Client: My target is a terminase small subunit from Caudoviricetes, the tailed phages, and the site is a mostly helical surface. The binder is an antibody Fv.

Target: MARRSNLQIYIDNVAIAAKRKLTAAEKAKLVKAYNAGDGRVSADTASEIIHKGKPSVGQRAAYDDLNKQAQKQSSEELVDSRSTLYGTFCGRADLTVDLMERLQKHPKWPAIPSWGKWALTMLVEKIGRIVEGDPSYDDNWKDIGGYAELARRNSVGEKA

Starting design: VH: QVQLQESGPGLVKPSQTLSLSCTVSGGSYNRIFIRWSWIRQYPGKGLEWIGYIRVSGKTKYNPSLKSRITISQHTSENQFSLKLNSVTVADTAVYYCARMDLFPLSPWAFDIWGQGTMVTVSS VL: QSVLTQPPSASGSPGQSVTISCTGTSSDIGSFYYFSWYQHHPGKAPKLIISENSKRPSGVPDRFSGSKSGNTASLTVSGLQAEDEAEYYCSSLDDDYVQVFGGGTKLTVL

Computed backbone of the complex, before any changes:
Amino acid sequence: MARRSNLQIYIDNVAIAAKRKLTAAEKAKLVKAYNAGDGRVSADTASEIIHKGKPSVGQRAAYDDLNKQAQKQSSEELVDSRSTLYGTFCGRADLTVDLMERLQKHPKWPAIPSWGKWALTMLVEKIGRIVEGDPSYDDNWKDIGGYAELARRNSVGEKA
Amino acid sequence: QVQLQESGPGLVKPSQTLSLSCTVSGGSYNRIFIRWSWIRQYPGKGLEWIGYIRVSGKTKYNPSLKSRITISQHTSENQFSLKLNSVTVADTAVYYCARMDLFPLSPWAFDIWGQGTMVTVSS
Amino acid sequence: QSVLTQPPSASGSPGQSVTISCTGTSSDIGSFYYFSWYQHHPGKAPKLIISENSKRPSGVPDRFSGSKSGNTASLTVSGLQAEDEAEYYCSSLDDDYVQVFGGGTKLTVL
Repeated sequence: MARRSNLQIYIDNVAIAAKRKLTAAEKAKLVKAYNAGDGRVSADTASEIIHKGKPSVGQRAAYDDLNKQAQKQSSEELVDSRSTLYGTFCGRADLTVDLMERLQKHPKWPAIPSWGKWALTMLVEKIGRIVEGDPSYDDNWKDIGGYAELARRNSVGEKA
Repeated sequence: QVQLQESGPGLVKPSQTLSLSCTVSGGSYNRIFIRWSWIRQYPGKGLEWIGYIRVSGKTKYNPSLKSRITISQHTSENQFSLKLNSVTVADTAVYYCARMDLFPLSPWAFDIWGQGTMVTVSS
Repeated sequence: QSVLTQPPSASGSPGQSVTISCTGTSSDIGSFYYFSWYQHHPGKAPKLIISENSKRPSGVPDRFSGSKSGNTASLTVSGLQAEDEAEYYCSSLDDDYVQVFGGGTKLTVL
């Protein structure tokens, strides 16, 4: 079961707010706006894409919350994946948790965007597996590359 | 929906060992980022953190109580427990178990609490 | 020695705003970075109302807000309602990863 990205959750929420399926062209415009705004799309921008005009009062309220809802839903879906990530390594996980505690205690940690916190958490988990497990296991190194690339794309708003 | 429930005797005599358990239901116990915690509240006073256990078995205790505390777990039963040795009337309190989950990326907060169980220490 | 100091009481009339402070008195500069706030009605479990200094968990009314400046956290309850009458506790983590609670503030709605 693949976890949805913050972007995919946002697009799905726009479709729900619009009460219809979005066209491929509309999705492409939303993706561009989402990445350019670092995950923040104004109600004006969303309405121009979906309704070709300024939002009504009701549309403004609906669209203003969608960015915040997507970030919350992304965090909840991350929680749903934790048992798959950590269950088989509970007895060897103390290094991973100790590293995360040190990161989370840093005074700037609260200001890191959710996509960054998530990526750093996944990187630390892979570091723990490498150090405490088999450093020759290729998938841990491949996963580090993958999480770093996803974070890099979010940091600059890059489209796939 | 995760729920925590304390159980144990409500009355303990001075110098004996207070023994409580907490049962976790409605969710997974075996999550490495969770601190399964004990906290107490004295009548008319504030809350005091006692300590926690992680699924690995690692514990951390409040230094003021450390010499008297043992926190342990039965992971197959989704349970963790508190033993407090050599109790006095000063240990009379409502005892809570609570969850601190570091992994929803909002660390250092107890997001789920049990109902609490009153323990009275008297002769 | 890490201590969180709250006023013992606070009060306000319905509809007003009340702010409760929580100040760290540790000898270690900058030790308190993560404040959380708990609402406690007698006979019930404490309820998390603010985490990570200012974040509200799902289901907590937006009239509860939190902030932090240095080693001082503040909880503001606006639009005060009768059910807000409770004890309020701050909590934070010291440099040794020991969790510390404030002494509590009894909020009275007049």

Consultant: Every structure and outcome here is computed by a prediction model, with no assay behind it. HC and LC mark the binder's heavy and light chains, each numbered sequentially rather than by an antibody scheme.

Client: My budget only covers variants that improve binding. Does LC Y33H qualify?

Consultant: It doesn't; predicted binding is about flat. In CDR-L1, tyrosine rests against target Pro107, while histidine rests against target Lys105. That looks like an even trade, and the starting sequence remains the working design.

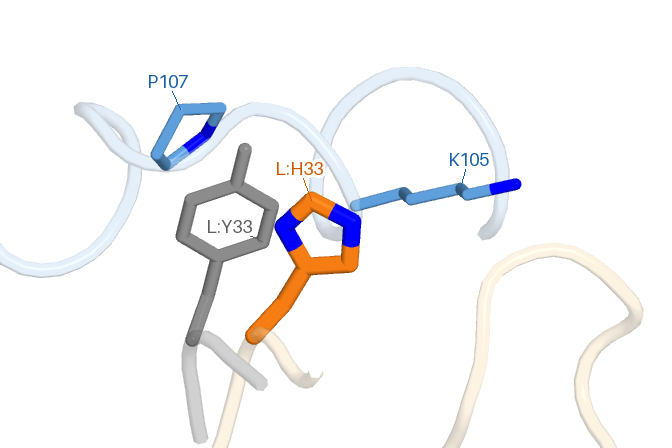
LC Y33H, with the old side chain gray, the new one orange, and target Lys105 and Pro107 blue. These views use one predicted model apiece and draw its polar contacts as dashes; the text goes by what most predictions agree on, which may be fewer bonds.

Client: Is the LC Y97H version a better binder than the working design?

Consultant: No, they're predicted to be on par. This CDR-L3 tyrosine lies against target Glu101 and Lys105. Histidine loses the first contact but adds a hydrogen bond to the lysine, which may compensate. Tyrosine stays.

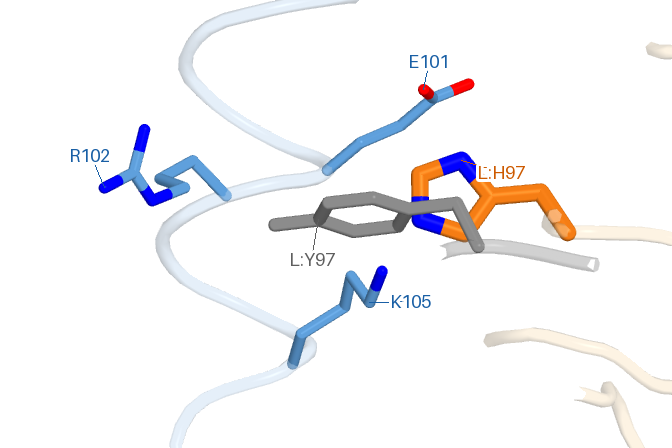
LC Y97H beside target Glu101, Arg102 and Lys105.

Client: Is HC S56L harmful or helpful?

Consultant: Very harmful, by the prediction. The CDR-H2 serine hydrogen-bonds to target Asp94. Leucine has no hydroxyl and needs more room, either of which could matter, but the variant can't be placed reliably enough to read its contacts.

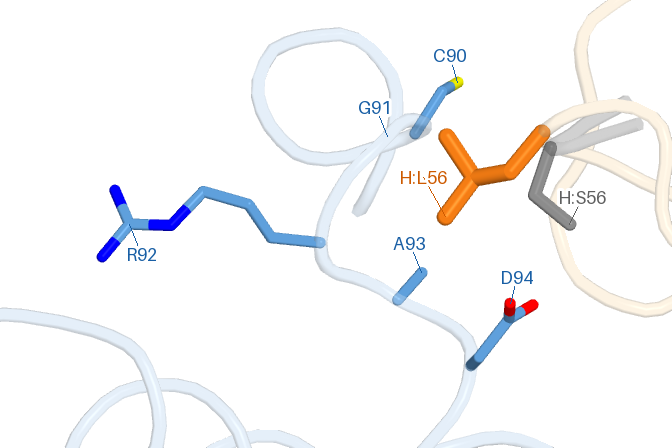
HC S56L laid onto the earlier pose, near target Cys90 through Asp94.

Client: Would ordering LC L93F give me a better binder than I have now?

Consultant: Yes, a better one is predicted, and the swap joins the working design. The CDR-L3 leucine touches target Lys105, yet phenylalanine makes no consistent target contact, so the benefit is probably indirect. The binder shifts: HC Trp108 gains a hydrogen bond to target Gln104, HC Ile32 reaches target Thr96, and LC Tyr33 moves from target Pro107 to Lys105.

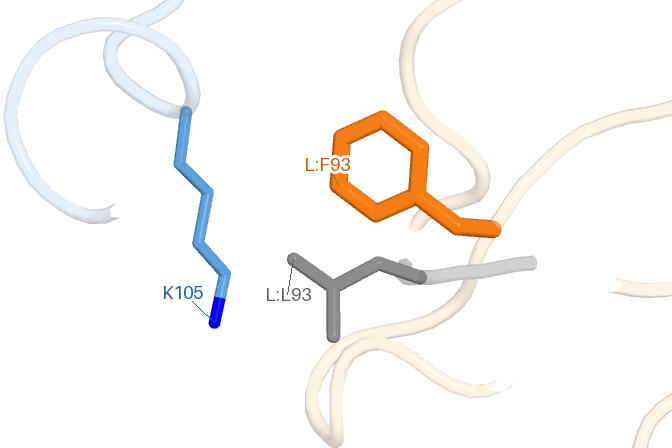
LC L93F with target Lys105.

Client: For HC F33H+R54I, which way does binding move, if at all?

Consultant: Sharply downward in the model. HC Phe33 in CDR-H1 nestles against target Thr96, Val97, Met100 and Thr121, whereas histidine only grazes Met100. HC Arg54 in CDR-H2 forms salt bridges with target Asp94, Asp98 and Glu101, which uncharged isoleucine cannot replace. The binder also shifts, and this trial can't divide the blame.

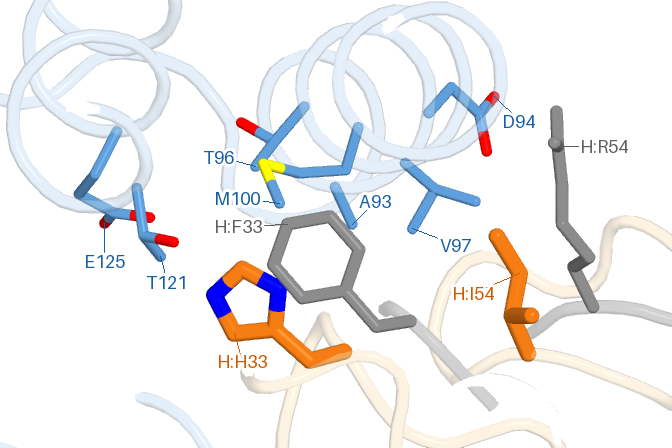
HC F33H+R54I with target Asp94, Thr96, Val97 and Met100.

Client: Is binding enhanced by HC R35H?

Consultant: Yes, predicted binding is enhanced, and the swap is kept. This CDR-H1 position exchanges a salt bridge with target Glu101 for a hydrogen bond, while HC Pro104 gains contact with target Trp118. The shorter histidine may fit better beside a glutamate that already has HC Arg54 as a charged partner.

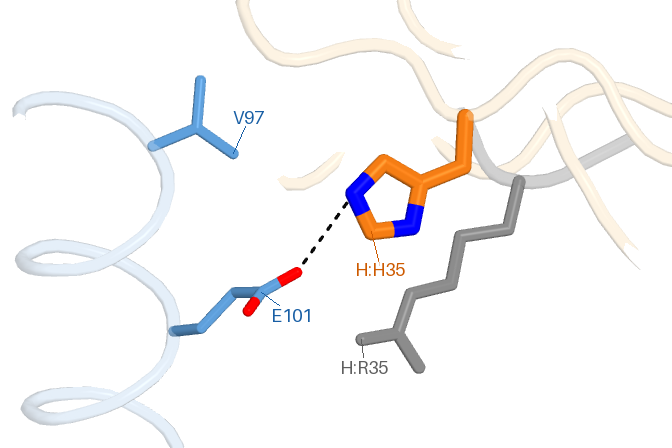
HC R35H beside target Val97 and Glu101.

Client: Does HC F103Y + LC Y97I qualify for my budget?

Consultant: It doesn't; computed binding falls steeply. HC Phe103 in CDR-H3 sits against target Trp118, Thr121 and Met122, and tyrosine keeps only Trp118. Its hydroxyl may suit that largely nonpolar patch poorly. But isoleucine at LC 97 also loses target Glu101, and the binder moves, so neither swap is singled out.

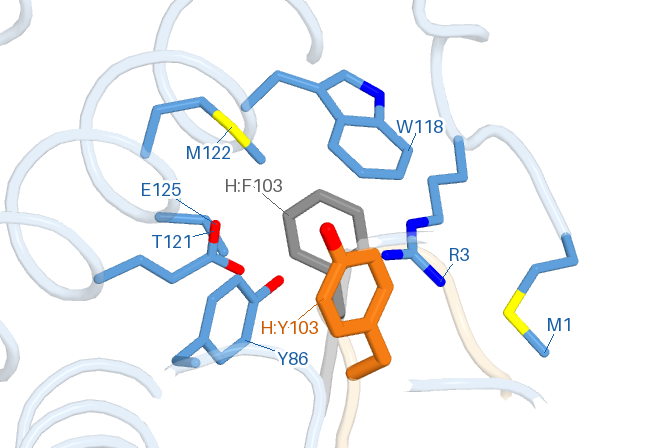
HC F103Y with target Trp118, Thr121 and Met122.

Client: My supervisor wants to know whether HC P104R beats the working design.

Consultant: No, it's modelled as a poorer binder. The CDR-H3 proline leans on target Trp118, while arginine merely brushes target Glu76 and Val79. Neighboring HC Phe103 loses that tryptophan too, suggesting that proline's rigid ring helps hold the loop in shape.

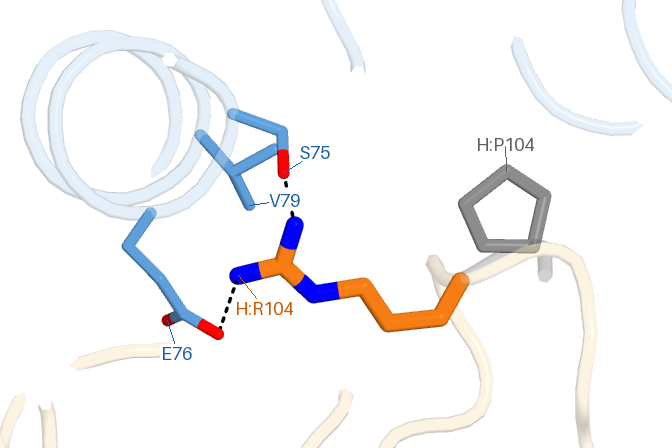
HC P104R near target Ser75, Glu76 and Val79, with the old binder laid onto the new pose.

Client: Does HC S56Q+K58Y help or harm?

Consultant: It's predicted to do considerable harm. Glutamine touches target Ala93, giving up serine's contact with target Gly91 and hydrogen bond to Asp94. Tyrosine loses HC Lys58's salt bridge to target Asp98 and scarcely reaches Asp94. Both swaps remove partners for the acidic patch, so either could be responsible.

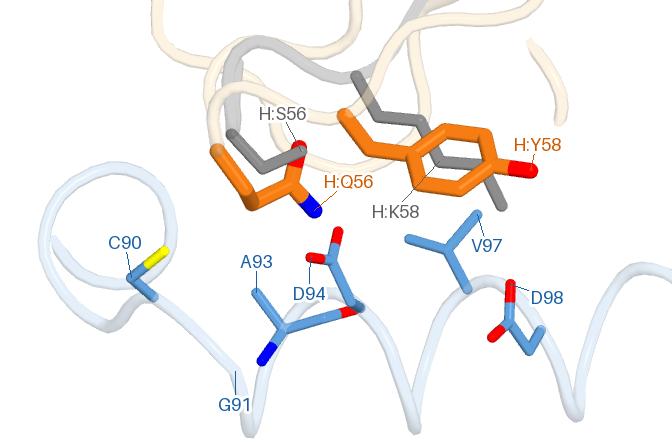
HC S56Q+K58Y with target Gly91, Ala93, Asp94 and Asp98.

Client: Would I get a better binder by ordering HC L105I?

Consultant: No, expect a roughly equivalent one. The CDR-H3 leucine only skims target Trp118, and isoleucine meets target Ser75 instead. A conservative swap at an apparently peripheral position plausibly changes little. Leucine stays.

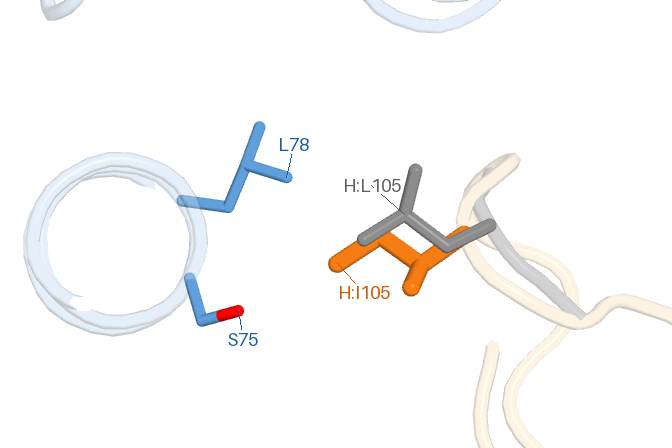
HC L105I near target Ser75 and Leu78, with the old binder laid onto the new pose.

Client: What is the direction of any change with HC R31N+L102G?

Consultant: Downward: predicted binding deteriorates badly. HC Arg31 in CDR-H1 has no stable target contact, while HC Leu102 in CDR-H3 makes a backbone hydrogen bond to target Gln104. Glycine retains that backbone but could loosen the loop. This is conjecture, since the swaps come together and the variant has no dependable placement.

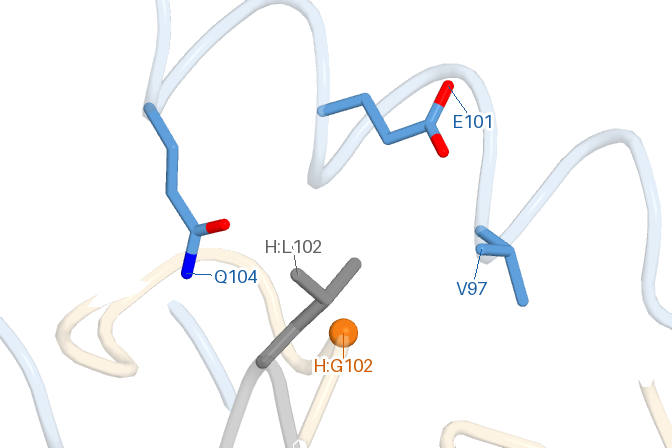
HC L102G laid onto the earlier pose, with target Val97, Glu101 and Gln104.

Client: Does HC S56F enhance binding?

Consultant: No, modelled binding is diminished. Phenylalanine settles against target Cys90 and Ala93 as the binder shifts, without serine's hydrogen bond to target Asp94. Together with the leucine and glutamine trials, this suggests a position suited to a small polar side chain.

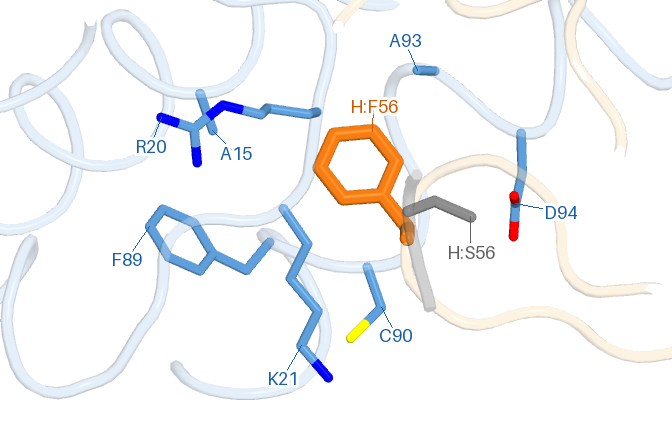
HC S56F near target Cys90, Ala93 and Asp94, with the old binder laid onto the new pose.

Client: Does HC F103M earn a place in my budget?

Consultant: It doesn't; predicted binding goes down. Methionine keeps target Trp118 and Thr121 but exchanges Met122 for Val79 as the binder moves. A flexible chain may seat the loop less firmly than the ring does in this background.

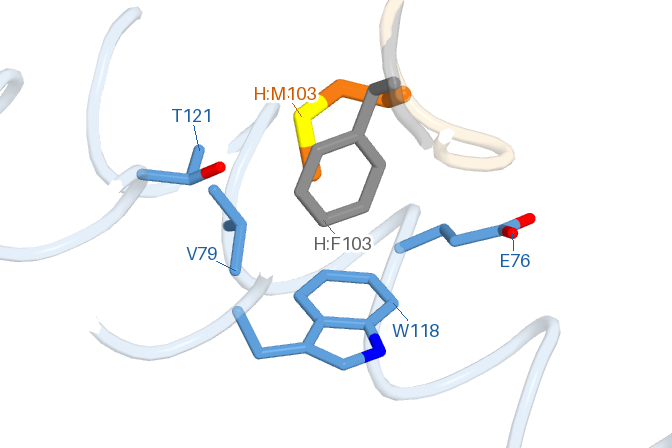
HC F103M near target Val79, Trp118 and Thr121, with the old binder laid onto the new pose.

Client: Is HC N30I+F103M a better binder than the working design?

Consultant: Yes, it's predicted to be the better binder, and both swaps carry forward. In CDR-H1, asparagine hardly reaches target Cys90, whereas nonpolar isoleucine fits against it. Methionine now holds target Trp118, Thr121 and Met122, as phenylalanine does, and LC Tyr34 gains a hydrogen bond to target Trp109. Since F103M alone fares worse, N30I appears to make the difference, though it is never tried by itself.

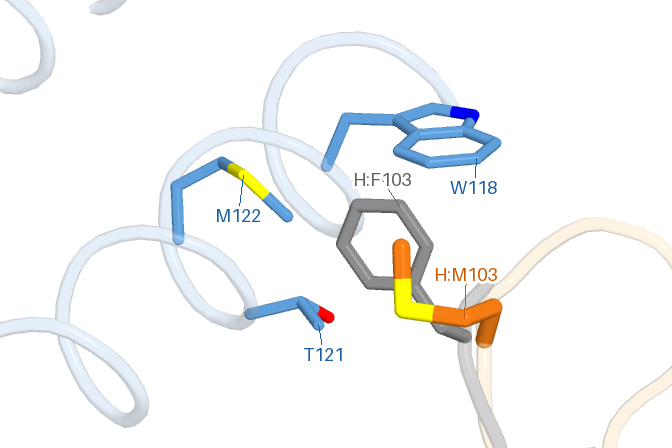
HC F103M with target Trp118, Thr121 and Met122.

Client: Is HC F33E helpful or harmful?

Consultant: Severely harmful, according to the model. The ring spans target Thr96, Val97, Met100, Thr121 and Glu125, while glutamate makes only glancing contact with Val97 and Met100. A negative charge probably sits badly on this mostly nonpolar surface with an acid at its edge.

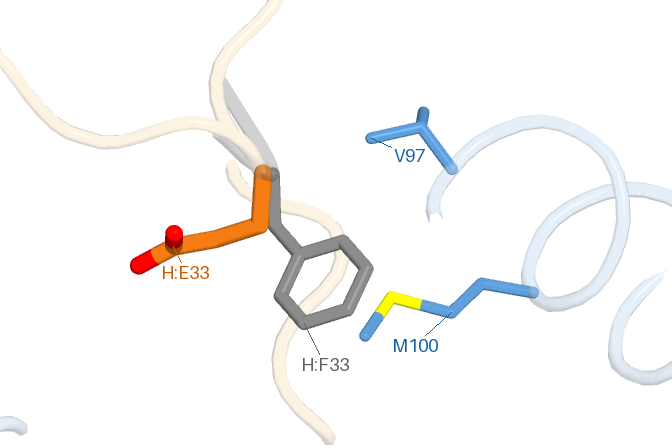
HC F33E near target Val97 and Met100, with the old binder laid onto the new pose.

Client: Would ordering HC L102N+M103F improve on what I have?

Consultant: No, a much worse binder is predicted. The backbone hydrogen bond from HC 102 to target Gln104 disappears, and the restored phenylalanine touches target Lys72 in place of Met122. The binder shifts, taking HC Ile30 off target Cys90. Phenylalanine serves well earlier, which casts suspicion on asparagine, but this trial doesn't isolate it.

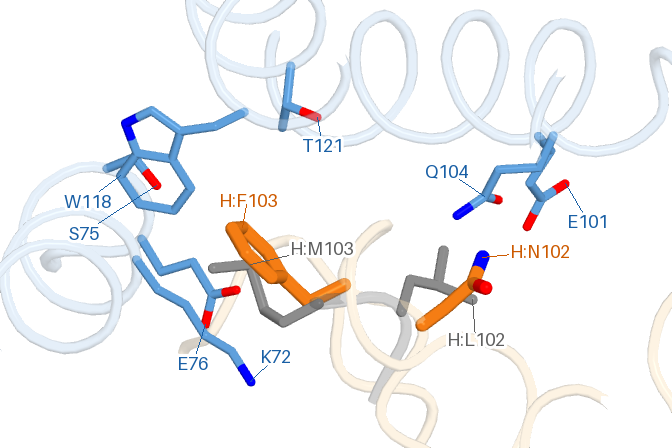
HC L102N+M103F near target Lys72, Gln104 and Trp118, with the old binder laid onto the new pose.

Client: Which design comes out best overall?

Consultant: The one carrying HC N30I+R35H+F103M and LC L93F. Its predicted binding is far better than the starting design's, with moderate confidence in the modelled interface.

Final design: VH: QVQLQESGPGLVKPSQTLSLSCTVSGGSYIRIFIHWSWIRQYPGKGLEWIGYIRVSGKTKYNPSLKSRITISQHTSENQFSLKLNSVTVADTAVYYCARMDLMPLSPWAFDIWGQGTMVTVSS VL: QSVLTQPPSASGSPGQSVTISCTGTSSDIGSFYYFSWYQHHPGKAPKLIISENSKRPSGVPDRFSGSKSGNTASLTVSGLQAEDEAEYYCSSFDDDYVQVFGGGTKLTVL

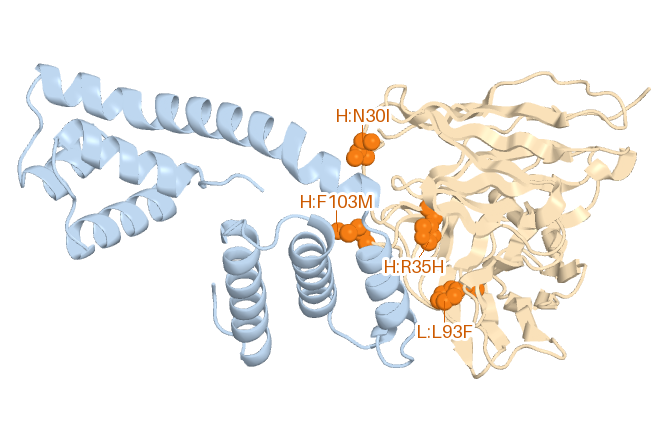
The final complex, with the target pale blue, the binder pale orange, and side chains that differ from the start as orange spheres.

Client: What does this target want from a binder?

Consultant: The predictions favor positive and polar partners for target Asp94, Asp98 and Glu101: HC Arg54 and Lys58 for salt bridges, with small HC Ser56 and compact HC His35 for hydrogen bonds.

Alongside these, they favor nonpolar side chains: HC Ile30 and Ile32 at target Cys90, and aromatic HC Phe33 over target Val97 and Met100. The patch around target Trp118 suits HC Pro104 and a hydrophobic residue at HC 103, either phenylalanine or, with HC Ile30, methionine. Target Gln104 takes hydrogen bonds from the HC Leu102 backbone, HC Trp108 and LC Tyr34, while LC Phe93 seems to help indirectly.

They argue against enlarging HC Ser56, making HC Phe33 polar or charged, and replacing HC Pro104 with arginine. Less certainly, because the evidence comes from paired swaps, they also discourage replacing HC Leu102 or removing the positive charges at HC 54 and 58.